# Swapping residues in a minibinder against urease subunit gamma

The target is urease subunit gamma from *Jannaschia* sp.

Target sequence: MNLTPREKDKLLISLAAMVARGRLERGCKLNHPEAIALITDYVVEGARDGRAVADLMEAGAHVITADQCMDGIAAMIHDVQVEATFPDGTKLVTVHHPIR

Starting binder sequence: SKEDENFVQLLKIMAEALAKAMKEGTAQDVADIKEAVMEIVKDIRKLPPGMSLQEFKELAEKLAKKLAAKGSPLAIRIAKRVLKKEKEWVKENQ

Predicted complex (target, then binder):
């Protein structure tokens, strides 16, 4: 019995988000994979909670700010696209300009 | 960057260890592998962003040692796979 590739990706994202949250708590700036992971994890958890796609698209752009990230990261990330599982099915959530 | 790649690779190794414990292990195995993984997360949180190849090697070896110390057959098998993946990555990225 094996976890699917998508299930393994969720574990990876969760671990990366845990690291990123710990670094933010001590005032460290995030690099690229940490920023992606935090935004992605926010959307995944919000979808699990049954929040609306439109709400997650808007709220996902307020998870982290440009000054919480290393120089250039905000400009580098144009979109974060997440295939997330909601109580009523799997949907695509795209967070545009997620780091402001 | 190469340091971001080392960071992601260690997390992939850790995620695979958890996944294997959840699929194949007892509840005790899952608790043991989770405990070992979380200690490594704690260590990573203390470092600056990025990860040198040497830091990757040291953390992967520490994870393997913690897993082997748990003593169960599954934990030992996972420890060996962690070391195999660590050695492969180091060879490819030196």
């Amino acid at each position: 019995m094996n976890l699917t590739p998508r299930e393994k990706d969720k574990l990876l994202i969760s671990l990366a988000a845990m690291v990123a949250r710990g670094r933010l708590e001590r005032g460290c700036k995030l690099n690229h994979p940490e920023a992606i992971a935090l935004i992605t994890d926010y959307v995944v958890e919000g979808a699990r909670d049954g929040r609306a796609v439109a709400d997650l698209m808007e709220a996902g752009a307020h998870v982290i700010t440009a000054d919480q990230c290393m120089d250039g990261i905000a400009a580098m990330i144009h979109d974060v696209q997440v295939e997330a599982t909601f109580p009523d099915g799997t949907k695509l959530v795209t967070v545009h300009h997620p780091i402001r | 960057s190469k340091e971001d790649e080392n960071f992601v690779q260690l997390l992939k190794i850790m995620a695979e260890a958890l996944a294997k414990a959840m699929k194949e292990g007892t509840a005790q195995d899952v608790a043991d592998i989770k405990e070992a993984v979380m200690e490594i997360v704690k260590d990573i949180r203390k470092l600056p962003p990025g990860m040198s190849l040497q830091e990757f090697k040291e953390l992967a070896e520490k994870l393997a040692k913690k897993l082997a110390a748990k003593g169960s057959p599954l934990a030992i098998r996972i420890a060996k796979r962690v070391l195999k993946k660590e050695k492969e990555w180091v060879k490819e990225n030196q």

All structures and binding changes here are computed predictions, not laboratory measurements.

## 1. Ala19Arg + Val37Trp + Arg45Tyr

Binder Ala19, in helix 1, touches target Leu3. In helix 2, Val37 grazes target Leu15, while Arg45 lies against target Val19 and Gly22 and hydrogen-bonds to Met18 and Arg26. If Ala19Arg + Val37Trp + Arg45Tyr were made, would binding suffer?

Yes, predicted binding suffers badly, so the starting design remains the parent sequence, on which the next variant is built. The variant cannot be placed reliably on the target. Added bulk may crowd the interface, but no single swap can be blamed.

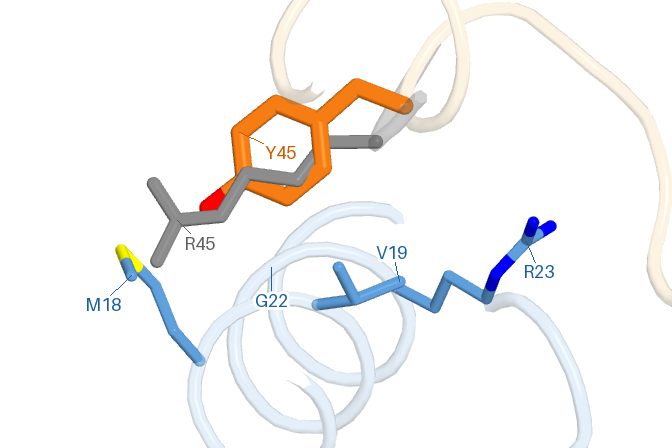
Arg45Tyr beside target Met18, Val19, Gly22 and Arg23, with the old side chain gray, the new one orange and target residues blue. Here and below, any dashes link polar atoms that lie close in one sampled model; the text goes by what most predictions agree on, which may be fewer bonds.

## 2. Leu11Ile + Lys23Ile + Met38Val

In binder helix 1, Leu11 touches target Leu12, Leu15 and Ala16, and Lys23 meets target Met1, Asn2 and Leu3. Met38, in helix 2, touches target Met18. After Leu11Ile + Lys23Ile + Met38Val, how well does this binder bind?

Probably far less well, and the prediction settles on no trustworthy arrangement. All three new side chains branch close to the backbone, which may suit these helices poorly.

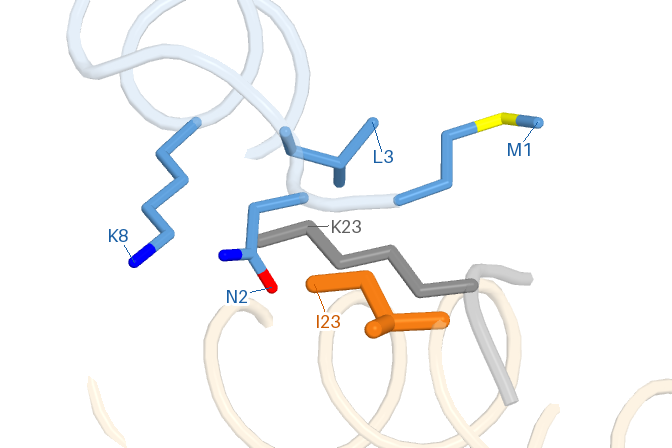
Lys23Ile beside target Met1, Asn2, Leu3 and Lys8.

## 3. Leu11Ser + Leu18Ile + Arg45Lys

Binder Leu11 and Leu18, in helix 1, both touch target Leu15, while binder Arg45 hydrogen-bonds to the backbone of target Met18. If Leu11Ser + Leu18Ile + Arg45Lys were the only difference from the parent sequence, would binding remain the same?

No, it is predicted to decrease sharply, with no dependable bound structure. A small, polar serine facing a hydrophobic patch is a plausible cause, though the other swaps may contribute.

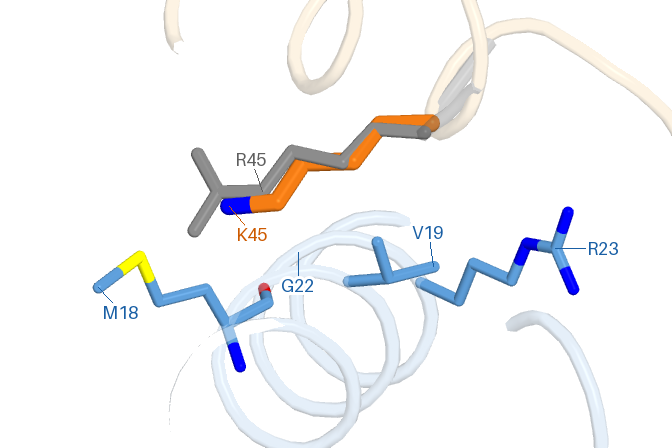
Arg45Lys, with the variant overlaid on the parent's pose, near target Met18, Val19, Gly22 and Arg23.

## 4. Val8Ile

Binder Val8, in helix 1, rests against target Pro33. Would ordering Val8Ile give me a better binder than I have now?

No, the prediction is an equivalent binder, and the swap is not kept. Isoleucine still touches target Pro33, so its extra carbon seems to add little. Elsewhere, binder Ala19 gains target Lys8, while binder Met22 and Lys23 lose target Leu11 and Leu3, respectively.

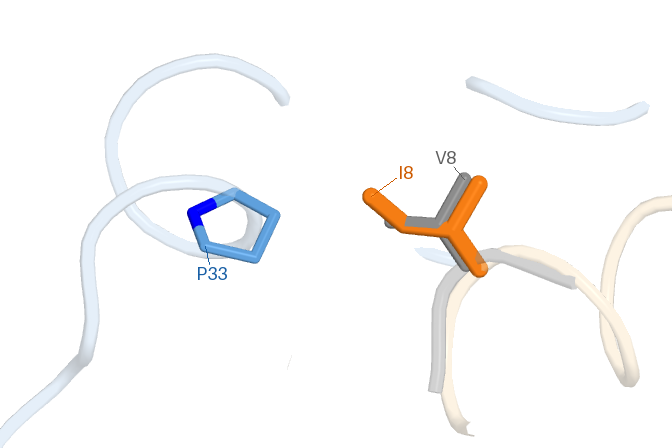
Val8Ile next to target Pro33.

## 5. Phe7Asn

Binder Phe7, in helix 1, sits against target Val19, Pro33 and Glu34. If Phe7Asn were made, would binding suffer?

Yes, modelled binding suffers severely. Asparagine only brushes target Arg23, and binder Leu11 loses target Leu12 and Leu15. The aromatic ring probably fills a space that a short, polar side chain cannot, helping to seat the next helical turn as well.

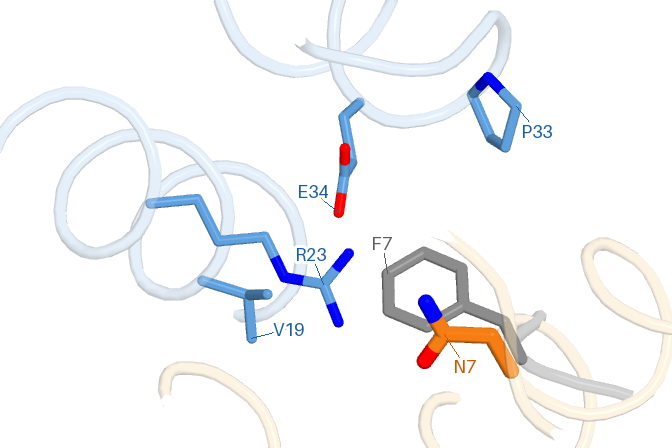
Phe7Asn with target Val19, Arg23, Pro33 and Glu34.

## 6. Lys12Ile + Arg45Lys + Pro49Gln

Binder Lys12, in helix 1, touches target Leu12, and binder Arg45 bonds to the backbone of target Met18. Pro49, in the loop after helix 2, touches target Asn31. After Lys12Ile + Arg45Lys + Pro49Gln, how well does this binder bind?

Less well, according to the prediction. Ile12 keeps its contact, and Lys45 still meets target Val19, Gly22 and Arg26 but loses the Met18 bond. Gln49 only skims the target, and binder Met22 loses target Leu11. Removing proline may loosen the loop, although its effect is not isolated.

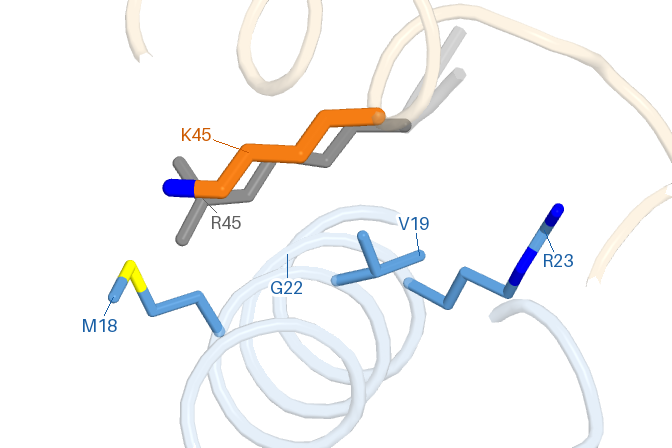
Arg45Lys beside target Met18, Val19, Gly22 and Arg23.

## 7. Gly50Ala

Binder Gly50, in the loop, lightly touches target Arg23 and Asn31. If Gly50Ala were the only difference from the parent sequence, would binding remain the same?

No, it is predicted to increase, and this variant becomes the parent sequence. Ala50 has no consistent target contact. Binder Pro49 trades its packing against target Asn31 for a backbone hydrogen bond, while binder Asp4 loses its bond to that residue. Alanine is less flexible than glycine, so it may help by steadying the loop.

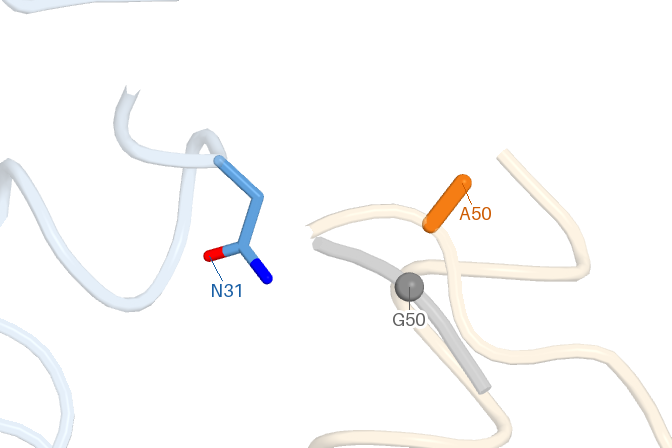
Gly50Ala near target Asn31.

## 8. Leu47Phe

Binder Leu47, in the loop, hydrogen-bonds through its backbone to target Arg23 and Arg26. Would ordering Leu47Phe give me a better binder?

No, an equivalent one is expected, so leucine stays. The bond to target Arg23 survives, but binder positions 46 and 47 lose their bonds to target Arg26. A new contact between binder Val41 and target Met18 may compensate.

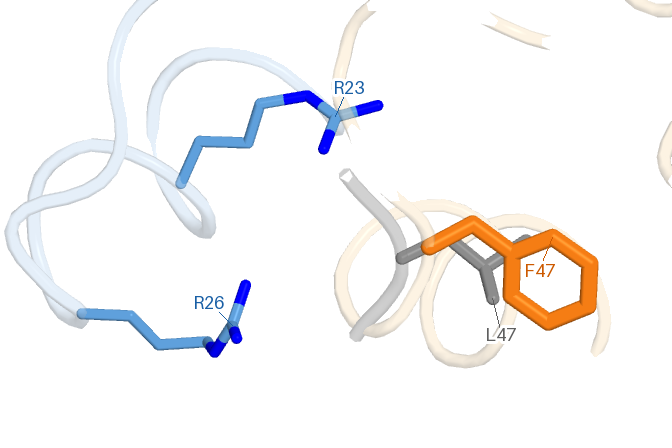
Leu47Phe with target Arg23 and Arg26.

## 9. Lys12Arg + Lys23Glu + Pro48Tyr

Binder Lys12 touches target Leu12, binder Lys23 now just grazes target Met1 and Asn2, and the backbone of binder loop residue Pro48 bonds to target Arg23. If Lys12Arg + Lys23Glu + Pro48Tyr were made, would binding suffer?

No, computed binding holds steady, and the parent sequence stays. Glu23 forms a salt bridge with target Lys8 and hydrogen bonds to the backbones of target Met1 and Leu3. Tyr48 keeps the backbone bond. However, Arg12 hardly reaches target Leu12, and binder Leu11 loses target Leu15, so gains and losses may cancel.

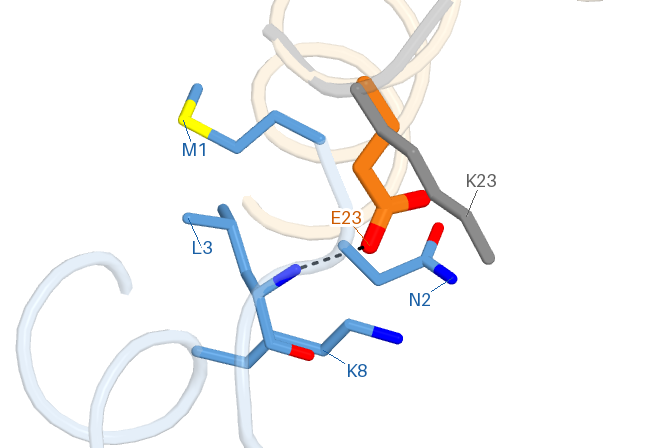
Lys23Glu beside target Met1, Asn2, Leu3 and Lys8.

## 10. Phe7Ala + Leu11Thr + Lys12Arg

Binder Phe7 contacts target Val19, Pro33 and Glu34, while binder Leu11 and Lys12 together cover target Leu12, Leu15 and Ala16. After Phe7Ala + Leu11Thr + Lys12Arg, how well does this binder bind?

It is predicted to bind far less well, and no convincing complex emerges. Shrinking two hydrophobic side chains probably strips helix 1 of important packing, consistent with the result for Phe7Asn.

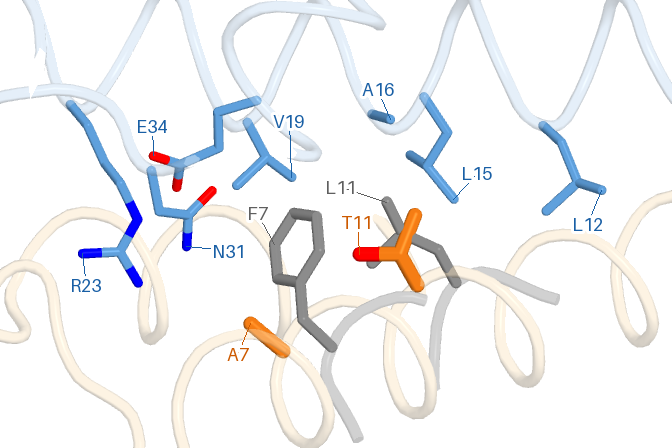
Phe7Ala and Leu11Thr with target Leu12, Leu15, Ala16, Val19 and Glu34.

## 11. Lys23Glu + Arg45Gln + Leu47Met

Binder Lys23 brushes target Met1 and Asn2. Binder Arg45 contacts target Met18, Val19, Gly22 and Arg26, and binder Leu47 bonds to target Arg23 and Arg26. If Lys23Glu + Arg45Gln + Leu47Met were the only difference, would binding remain the same?

No, predicted binding increases, and all three swaps join Gly50Ala in the parent sequence. Gln45 and Met47 preserve the earlier contacts. Glu23 settles against target Met1 and Asn2, bonds to the Leu3 backbone and pairs with Lys8. That charge pairing may help, but it also appeared in variant 9 without a net gain, so the credit belongs to the combination.

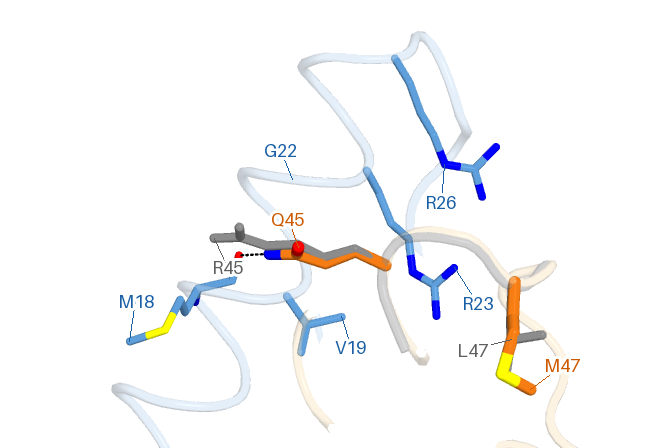
Arg45Gln and Leu47Met with target Met18, Val19, Gly22, Arg23 and Arg26.

## 12. Gln45Ile

Binder Gln45, in helix 2, lies against target Val19 and Gly22 and hydrogen-bonds to the Met18 backbone. Would ordering Gln45Ile give me a better binder?

No, it is modelled as equivalent, and glutamine stays. Isoleucine loses that hydrogen bond but retains the packing and the backbone bond to target Arg26. The side-chain hydrogen bond therefore appears dispensable.

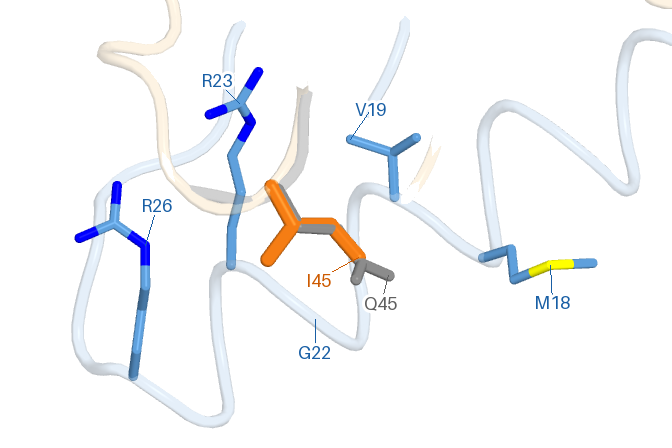
Gln45Ile beside target Met18, Val19, Gly22, Arg23 and Arg26.

## 13. Pro49Tyr

Binder Pro49 now nestles against target Cys28 and Met70, with its backbone bonded to target Asn31. If Pro49Tyr were made, would binding suffer?

Yes, binding is predicted to suffer. Tyrosine keeps only the contact with target Met70. Proline's compact ring probably fits this spot while holding the loop in a shape suited to the hydrogen bond.

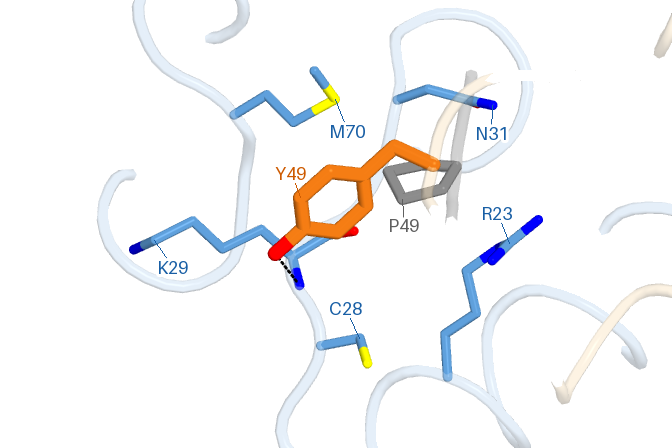
Pro49Tyr with target Cys28, Lys29, Asn31 and Met70.

## 14. Pro49Trp

The parent sequence still has Pro49 contacting target Cys28, Asn31 and Met70. After Pro49Trp, how well does this binder bind?

Far less well, by the prediction. Tryptophan leans on target Asn31 and Met70, but the Cys28 contact and backbone hydrogen bond are gone. A larger hydrophobic surface apparently cannot make up for proline's fit.

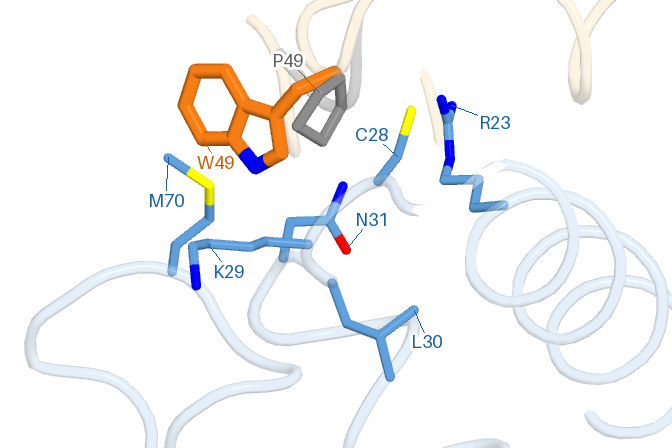
Pro49Trp with target Cys28, Lys29, Leu30, Asn31 and Met70.

## 15. Leu18Asn

Binder Leu18, in helix 1, touches target Leu15. If Leu18Asn were the only difference from the parent sequence, would binding remain the same?

Yes, it is expected to remain about the same, and the swap is not carried forward. Asparagine makes no lasting target contact, but binder Val37 now meets target Leu15 and may cover for the missing leucine.

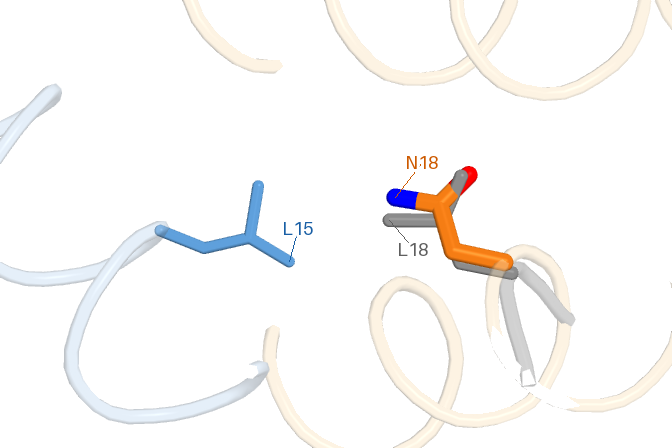
Leu18Asn near target Leu15.

## 16. Pro49Gly

Binder Pro49 offers target Cys28 and Met70 a ring to rest against, and target Asn31 a backbone hydrogen bond. Would ordering Pro49Gly give me a better binder?

No, the prediction is a worse binder. Glycine keeps the bond but loses the packing. Since both larger and smaller replacements fare worse, proline's particular shape and rigidity probably matter.

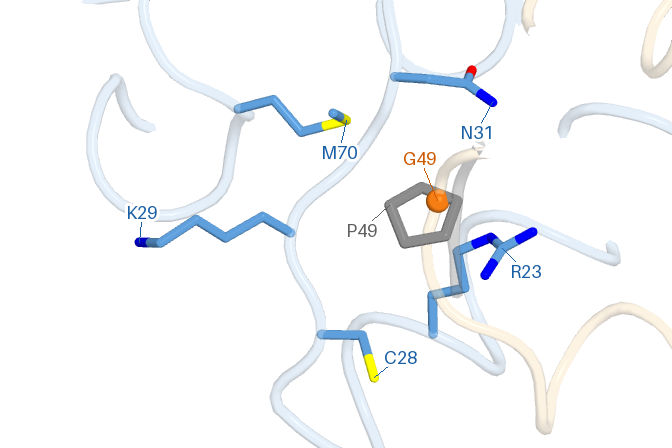
Pro49Gly with target Cys28, Lys29, Asn31 and Met70.

## 17. Ala15Gly + Glu23Gln + Ile44Lys

In binder helix 1, Ala15 touches target Leu11 and Leu12, and Glu23 pairs with target Lys8. In helix 2, Ile44 touches target Val19. If Ala15Gly + Glu23Gln + Ile44Lys were made, would binding suffer?

Yes, computed binding drops steeply. Gly15 scarcely reaches the target, and Gln23 loses the salt bridge and the bond to target Leu3. Lys44 gives up target Val19 and puts a positive charge near target Arg23. Binder Lys46 and Met47 also lose their bonds to target Arg26. These changes probably outweigh the packing gained elsewhere, though their shares cannot be separated.

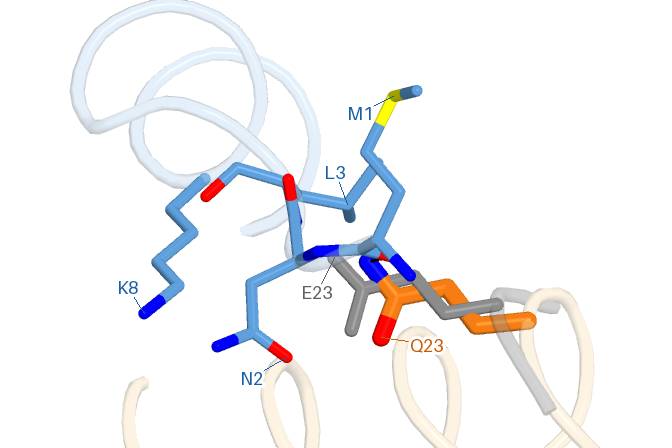
Glu23Gln beside target Met1, Asn2, Leu3 and Lys8.

## 18. Val41Phe

Binder Val41, in helix 2, makes glancing contact with target Leu15, Met18 and Val19. After Val41Phe, how well does this binder bind?

It is predicted to bind far less well. Phenylalanine presses against target Met18 and Val19, and binder Pro49 gains packing with target Asn31, but binder Gln45 loses target Gly22. These contacts do not readily explain so large a drop, though the ring may be too bulky.

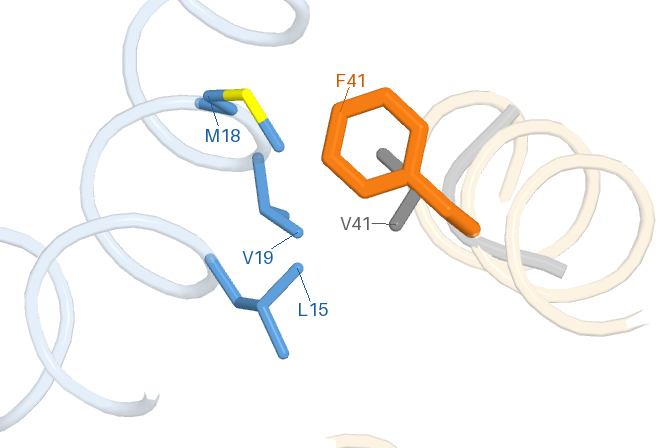
Val41Phe with target Leu15, Met18 and Val19.

## What this target wants from a binder

The best design carries Lys23Glu + Arg45Gln + Leu47Met + Gly50Ala. It is predicted to bind far better than the start, with a confidently modelled interface.

Final binder sequence: SKEDENFVQLLKIMAEALAKAMEEGTAQDVADIKEAVMEIVKDIQKMPPAMSLQEFKELAEKLAKKLAAKGSPLAIRIAKRVLKKEKEWVKENQ

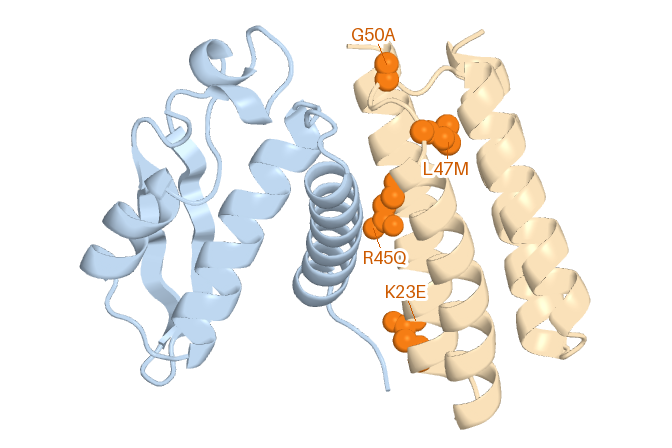
The final complex, with the target pale blue, the binder pale orange and side chains that differ from the start as orange spheres.

The predictions favor a hydrophobic face on binder helix 1, most clearly Phe7 against target Val19, Pro33 and Glu34. Binder Leu11 and Ala15 also seem worth keeping, as does a glutamate at 23 facing target Lys8, though that evidence comes from combined swaps. Position 8 accepts valine or isoleucine, and position 18 tolerates asparagine.

In binder helix 2 and the following loop, they favor a small side chain at 41, probably a hydrophobic one at 44, and glutamine or isoleucine at 45 against target Val19 and Gly22. The binder's backbone supplies hydrogen bonds to target Arg23, Arg26 and Asn31, which may explain the preference for the loop-shaping Pro49 and Ala50.

The predictions argue against a small polar residue at binder position 7, a bulky ring at 41, replacing Pro49 and, less certainly, a positive charge at 44 beside target Arg23.